Nanobody substitutions against a DRTGG domain-containing protein

The target is a DRTGG domain-containing protein from Oscillospiraceae.

Target sequence: MKRGAFEMQIGEMAQTCGWKLLAGEKGTGNEVDGCYVGDLLSWVMARAQAGNVWLTVMGNVNAVAVATLTEVSAIVLTESAALDAEAAVKAEQQGIPVYTCAENTYETAVQVYEKLGQ

Starting nanobody, numbered sequentially: EVQLVESGGGLVQPGGSLRLSCAASGFTSGVQVMSWVRQAPGKGLEWIGRIADDGIIKYNPSLKSLVTISRDNSKNTLYLQMNSLRAEDTATYYCAKYVLDGEYSPHSTLTVYWGQGTTVTVSS

Computed backbone of the complex, before any changes:
């Protein structure tokens, strides 16, 4: 039975989109509610909503802290951006899934939009 | 040194209202966000909401109808207004301040400061 749009989990989205999990496995059950695109931590801190999939190229420990603060469902590092070792440890501790994909940020946002739409 | 002091907690009857305060002191430079978080006895932390430097407020969707966050910059004080309180709102309420320093620097840091909390008990 297919899950309804209200309850898509980030792990399911990632599997369908072909994203690779780098850290934060215990959070793969987080529900997705929208998408936030941005590489400026100060804007993300203010504006991201709980449940957003956050698309960024910032794989540092501060991005993980902002993900925790904003309660995003996951970070997706686009264009194969690297995840710092310290950030991976923090993501695992905080239960924040961090994925990587090869697509650029626009292409990834389209994938997310399509999965959340129909 | 950044210090956060919550106040305004106490005993309140079900259906009542309460306003909590978080007085912040100490100079910080950089982008700041302040949050309210609570912890009921025997439970984990539950995020209530946050307010950014530019005044944007985000709430936990499940609590949005019950709470209002506001700020008085002249007093450097964050407020949490709670209405229609019930027993399940019994908790220790904390404020936290997140400070991002040097966003584009290779040495950028995000620092979190916590208050000691103020206890709210809702009981008849």
């Amino acid at each position: 039975m297919k899950r309804g749009a209200f309850e898509m989990q980030i792990g399911e989205m990632a599997q369908t989109c072909g994203w690779k999990l780098l850290a934060g496995e215990k959070g793969t059950g987080n529900e997705v509610d929208g998408c936030y695109v941005g590489d400026l931590l100060s804007w993300v801190m203010a504006r991201a909503q709980a449940g957003n999939v956050w698309l960024t190229v910032m794989g540092n420990v501060n991005a993980v802290a902002v993900a925790t603060l904003t309660e995003v469902s996951a970070i997706v590092l686009t264009e194969s951006a690297a995840l710092d070792a310290e950030a991976a440890v923090k993501a695992e501790q905080q239960g924040i899934p961090v994925y990587t994909c090869a697509e650029n940020t626009y292409e990834t946002a389209v994938q997310v939009y399509e999965k959340l739409g129909q | 040194e950044v210090q956060l002091v919550e106040s305004g907690g106490g005993l309140v009857q079900p259906g009542g209202s309460l306003r909590l305060s978080c007085a912040a002191s100490g100079f910080t430079s950089g982008v700041q966000v302040m949050s309210w978080v609570r912890q009921a006895p025997g439970k984990g932390l539950e995020w209530i909401g946050r307010i950014a430097d530019d005044g944007i407020i985000k709430y936990n969707p499940s609590l949005k109808s019950l709470v209002t966050i506001s700020r008085d910059n002249s007093k450097n004080t964050l407020y949490l207004q709670m209405n229609s309180l019930r027993a399940e709102d019994t908790a220790t309420y904390y404020c936290a301040k997140y400070v991002l320093d040097g966003e584009y620097s290779p040495h950028s840091t995000l620092t979190v400061y916590w208050g000691q909390g103020t206890t709210v008990t809702v009981s008849s």

All structures and binding effects described here are computed predictions, not measurements.

The first mutant is Arg50Met+Lys58Ile, in the binder's CDR2. Arg50 hydrogen-bonds to the backbone of target Met45 and Ala48 and touches Leu69 and Thr70, while Lys58 rests against target Arg47 and Gln49. Predicted affinity falls sharply, and no reliable bound structure emerges. Losing arginine's hydrogen bonds is a plausible cause, though the two substitutions cannot be separated.

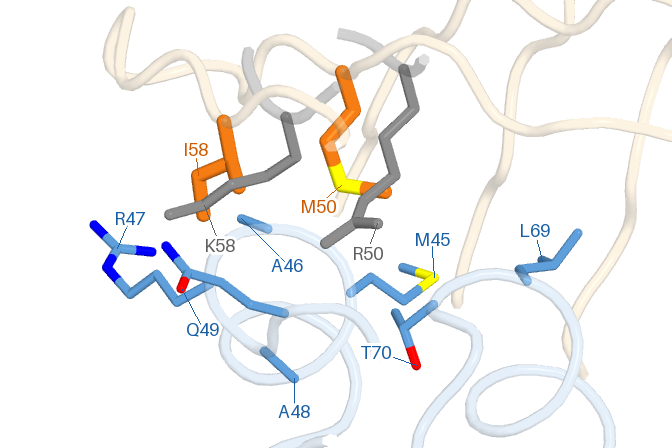
Arg50Met+Lys58Ile near target Met45, Arg47, Ala48 and Gln49, with old side chains gray, new ones orange and target residues blue. Each close-up shows one of several predicted models, with close polar atoms joined by dashes; a bond that most other predictions lack is treated as absent in the text.

Asp54Glu+Ser108Glu changes a CDR2 aspartate that forms a salt bridge with target Arg47 and a CDR3 serine that hydrogen-bonds to target Asn62. In the model, the pair improves binding, and this mutant becomes the parent sequence. Glu54 keeps the bridge, Glu108 keeps only the bond made by its backbone, and binder Trp47 and Ile56 gain contacts with target Thr68 and Ala46, respectively. The added packing may help, but either substitution could be responsible.

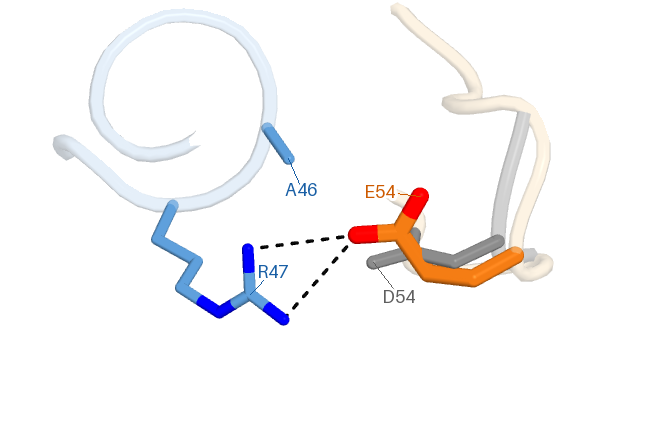
Asp54Glu beside target Ala46 and Arg47.

Ala52Tyr replaces a small CDR2 residue lying against target Ala46. With it, the binder is predicted to hold more loosely. Tyr52 hydrogen-bonds to the backbone of target Met45, but binder Arg50 loses its bonds to that residue and to target Ala48. The ring seems to disturb its neighbor's interactions, so alanine stays.

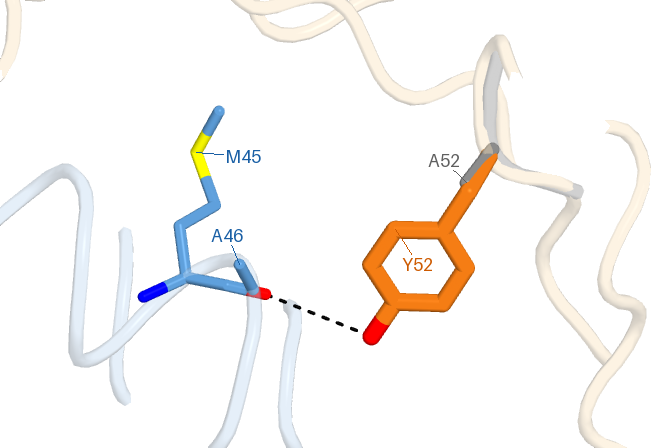
Ala52Tyr near target Met45 and Ala46, with the old binder laid onto the new pose.

Leu110Asn alters a CDR3 leucine that touches target Met45 and Asn62. Computed affinity drops steeply, and the binder can no longer be placed with confidence. A polar amide is probably a poor replacement for nonpolar packing here.

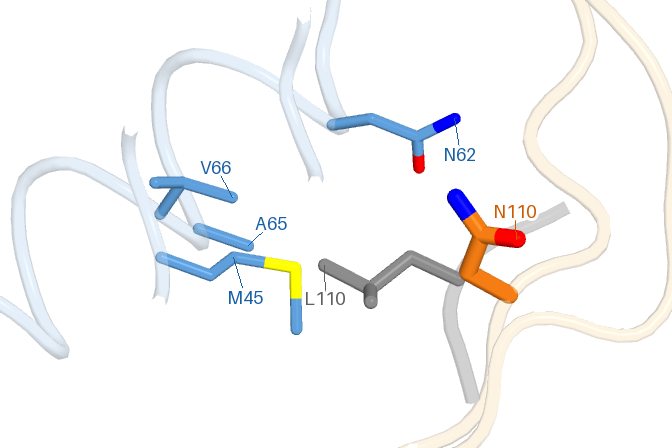
Leu110Asn laid onto the earlier pose, near target Met45, Asn62 and Ala65.

Val31Tyr, in CDR1, enlarges a residue that contacts target Ser42. The modelled binder appears better at binding, and the substitution joins the parent sequence. Tyr31 reaches both Ser42 and Met45 on the target, suggesting that the ring covers surface that valine cannot, although binder Pro61 loses touch with target Ala50.

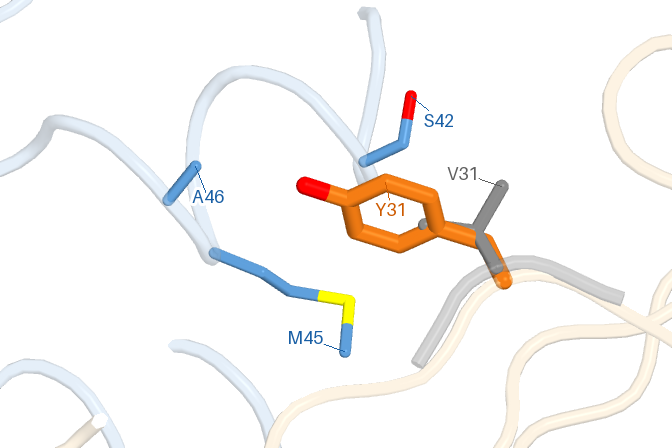
Val31Tyr beside target Ser42, Met45 and Ala46.

Arg50Asn+Glu108Gln changes the arginine bonded to the target backbone, plus a glutamate that now only grazes target Leu41 and Asn62. The resulting binder is expected to bind far more loosely. Asn50 bonds to the backbone of target Leu69, while binder Lys58 takes over the bonds to target Met45 and Ala48. That rearrangement apparently cannot replace arginine, though Gln108 may share the blame.

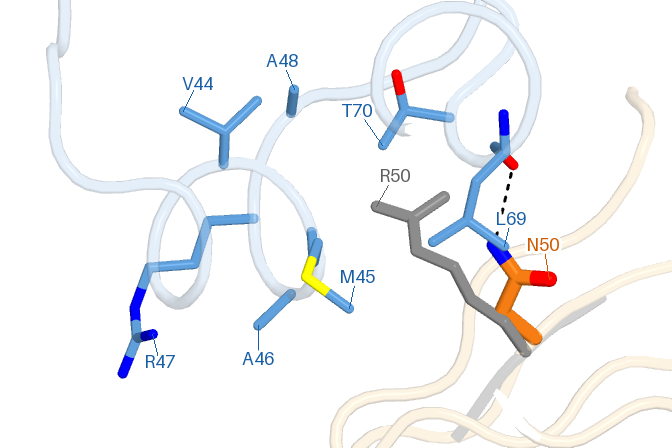
Arg50Asn among target Met45, Ala48, Leu69 and Thr70.

Leu100Gln swaps a CDR3 leucine nestled against target Leu41, Ser42 and Met45. Predicted affinity decreases greatly, with no dependable model of the complex. This largely greasy patch likely needs a hydrophobic partner.

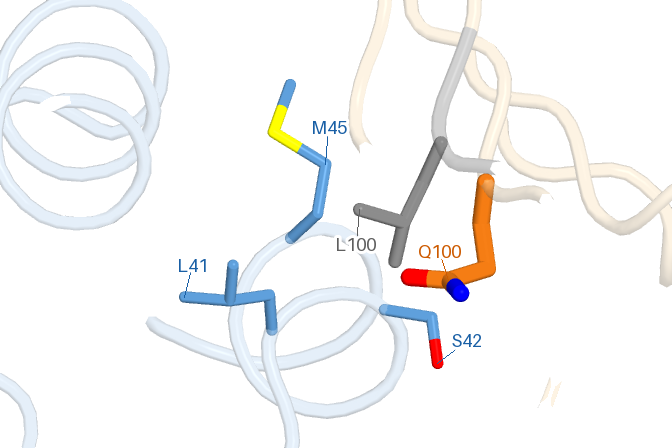
Leu100Gln near target Leu41, Ser42 and Met45.

Met34Glu changes a CDR1 residue with no consistent target contact. In the model, it leaves the binder better at binding, and it is carried forward. Glu34 has no steady partner on the target either, so the contacts do not explain the gain.

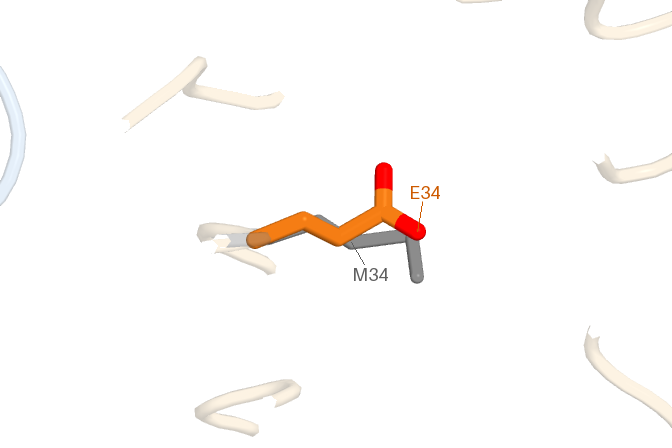
Met34Glu, with no target residue close enough to draw.

Lys58Tyr replaces the lysine lying along target Arg47 and Gln49. Once it is in place, computed binding is much looser. Tyr58 retains only Gln49, and binder Ile56 loses target Ala46 and Arg47. Despite new contacts elsewhere, the rigid ring may unseat this edge of CDR2.

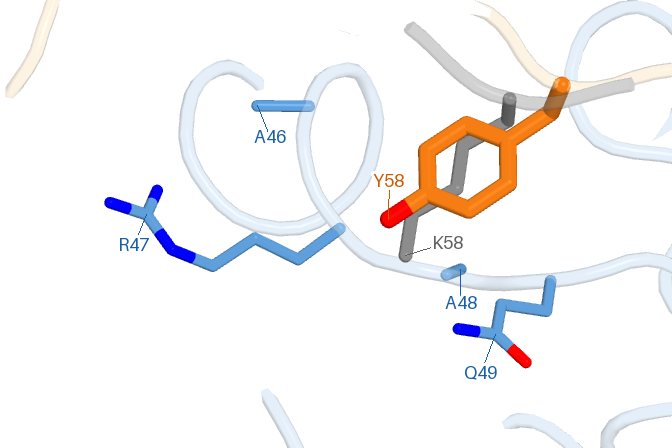
Lys58Tyr beside target Ala46, Arg47 and Gln49.

Leu110Val shortens the leucine that currently touches target Met45, Asn62 and Ala65. Predicted affinity increases, and valine enters the parent sequence. Val110 gives up Met45, keeps the other contacts and hydrogen-bonds through its backbone to Asn62, while binder Glu108 settles against target Leu41. A smaller side chain that is still nonpolar may let the loop fit more closely.

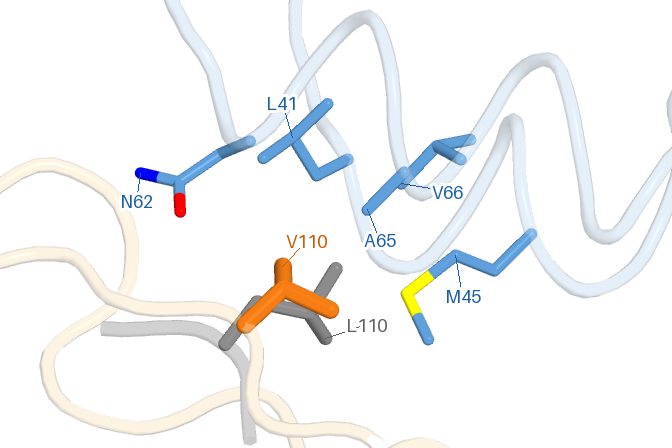
Leu110Val near target Leu41, Met45, Asn62 and Ala65.

Glu103Tyr+Glu108Phe makes two CDR3 acids aromatic. Glu103 touches target Leu40 and hydrogen-bonds to the backbone of Leu41 and Ser42 and to the Ser42 hydroxyl; Glu108 contacts target Leu41 and Asn62. The modelled binder appears far worse at binding, and its placement is uncertain. Tyrosine probably cannot reproduce the bonds of Glu103, though bulk at position 108 could also matter.

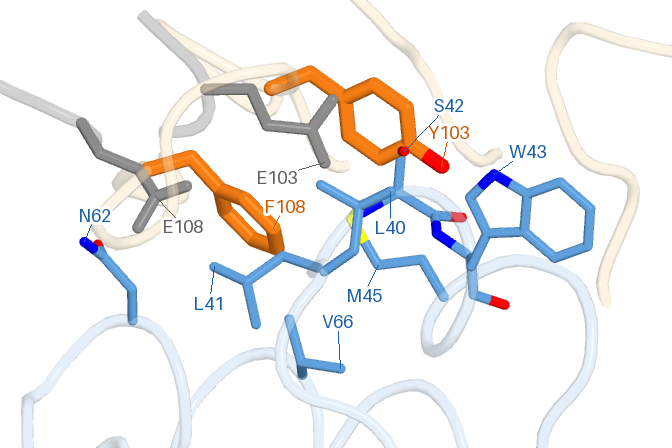
Glu103Tyr+Glu108Phe laid onto the earlier pose, near target Leu40, Leu41, Ser42 and Asn62.

Leu100Arg puts a charge where leucine meets target Leu41, Ser42 and Met45. With this substitution, the binder is predicted to hold much more loosely. Arg100 hydrogen-bonds to Ser42 but loses the packing. The binder shifts, and its Tyr31 and Val33 part from target Met45 and Leu69, respectively. As with glutamine, a polar side chain seems ill suited to this patch.

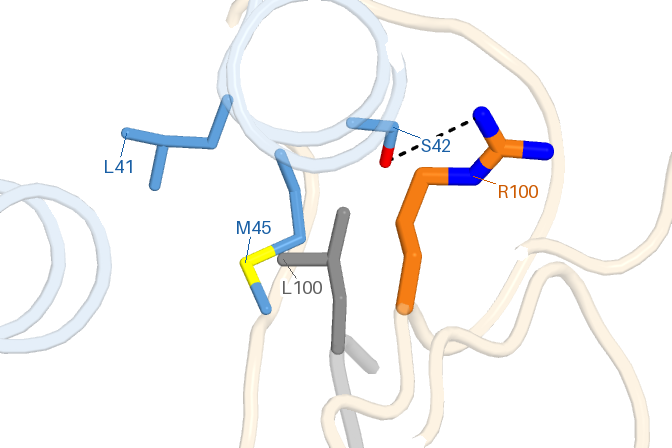
Leu100Arg near target Leu41, Ser42 and Met45.

Lys58Asn shortens and neutralizes the lysine beside target Arg47 and Gln49. Computed affinity is roughly maintained, and the parent sequence keeps lysine. Asn58 only brushes target Ala46, Ala48 and Gln49. This suggests that lysine's own contacts contribute little and that tyrosine's problem is bulk.

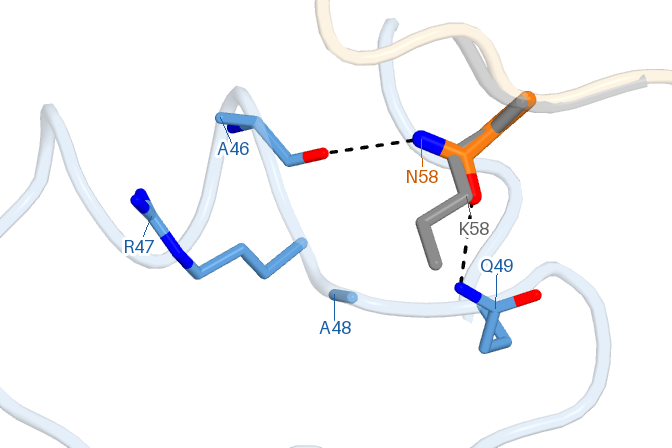
Lys58Asn beside target Ala46, Arg47, Ala48 and Gln49.

Glu103Asp+Val110Leu shortens the acid bonded to target Leu41 and Ser42 and restores leucine where valine meets target Asn62 and Ala65. In the model, the pair makes binding worse. Asp103 keeps the hydrogen bonds but loses packing against target Leu40 and Ser42, and binder positions 108 and 110 lose their backbone bonds to target Asn62. Undoing Leu110Val could explain the decline, so the cost of aspartate itself is unclear.

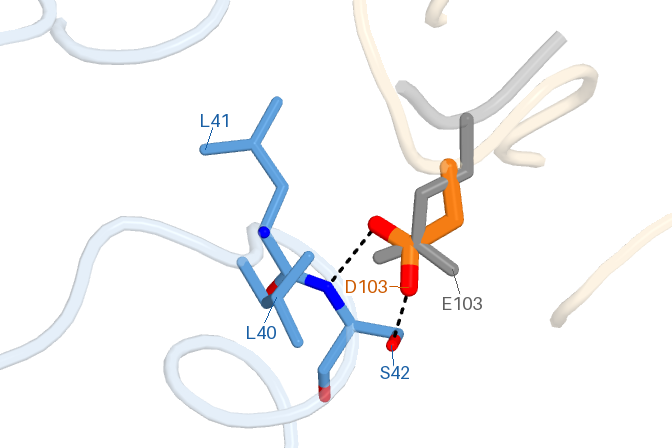
Glu103Asp near target Leu40, Leu41 and Ser42.

Ile56Trp enlarges a CDR2 residue resting on target Ala46 and Arg47. With tryptophan there, the binder is expected to bind more loosely. Trp56 keeps only Arg47, and binder Lys58 loses target Gln49, so the large ring probably fits less well.

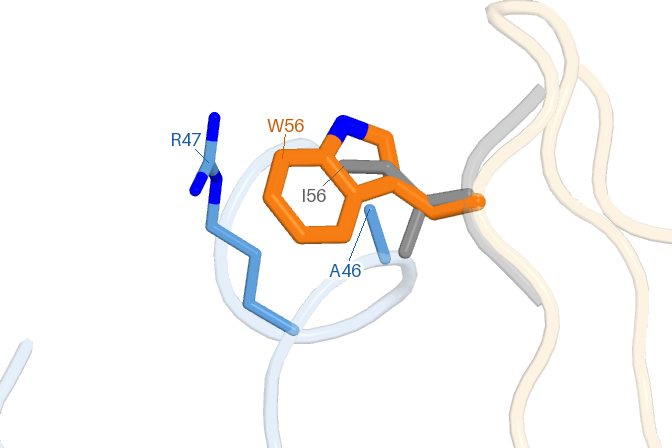
Ile56Trp beside target Ala46 and Arg47.

The best design of the series is Val31Tyr+Met34Glu+Asp54Glu+Ser108Glu+Leu110Val. Its interface is modelled with confidence, and it is predicted to bind far better than the starting nanobody.

Final sequence: EVQLVESGGGLVQPGGSLRLSCAASGFTSGYQVESWVRQAPGKGLEWIGRIADEGIIKYNPSLKSLVTISRDNSKNTLYLQMNSLRAEDTATYYCAKYVLDGEYSPHETVTVYWGQGTTVTVSS

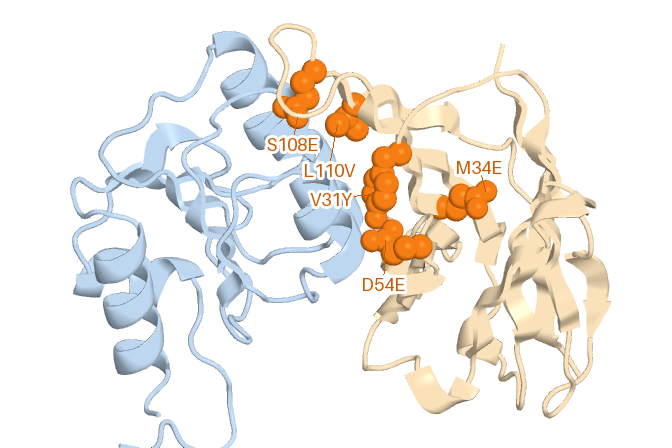
The final complex, with the target pale blue, the binder pale orange and side chains that differ from the start as orange spheres.

Against this target, the predictions favor nonpolar cover for Leu41, Met45, Ala65 and Leu69. On the binder, that means leucine at 100, a compact valine at 110 and tyrosine at 31, supported by Val33 and Tyr98, which are never varied. They also favor side chains that hydrogen-bond to the target backbone: binder Arg50 for target Met45 and Ala48, and binder Glu103 for target Leu41 and Ser42, although both inferences rest on double mutants. Binder Glu54, facing target Arg47, and Glu108, beside target Asn62, are favored as a pair, while binder Glu34 helps for no visible reason.

The predictions disfavor polar replacements at binder positions 100 and 110, removal of Arg50 or the acid at 103, and large aromatic rings at 52, 56 and 58. A new hydrogen bond, as with Tyr52 or Arg100, is not expected to pay off if it disrupts the contacts around it.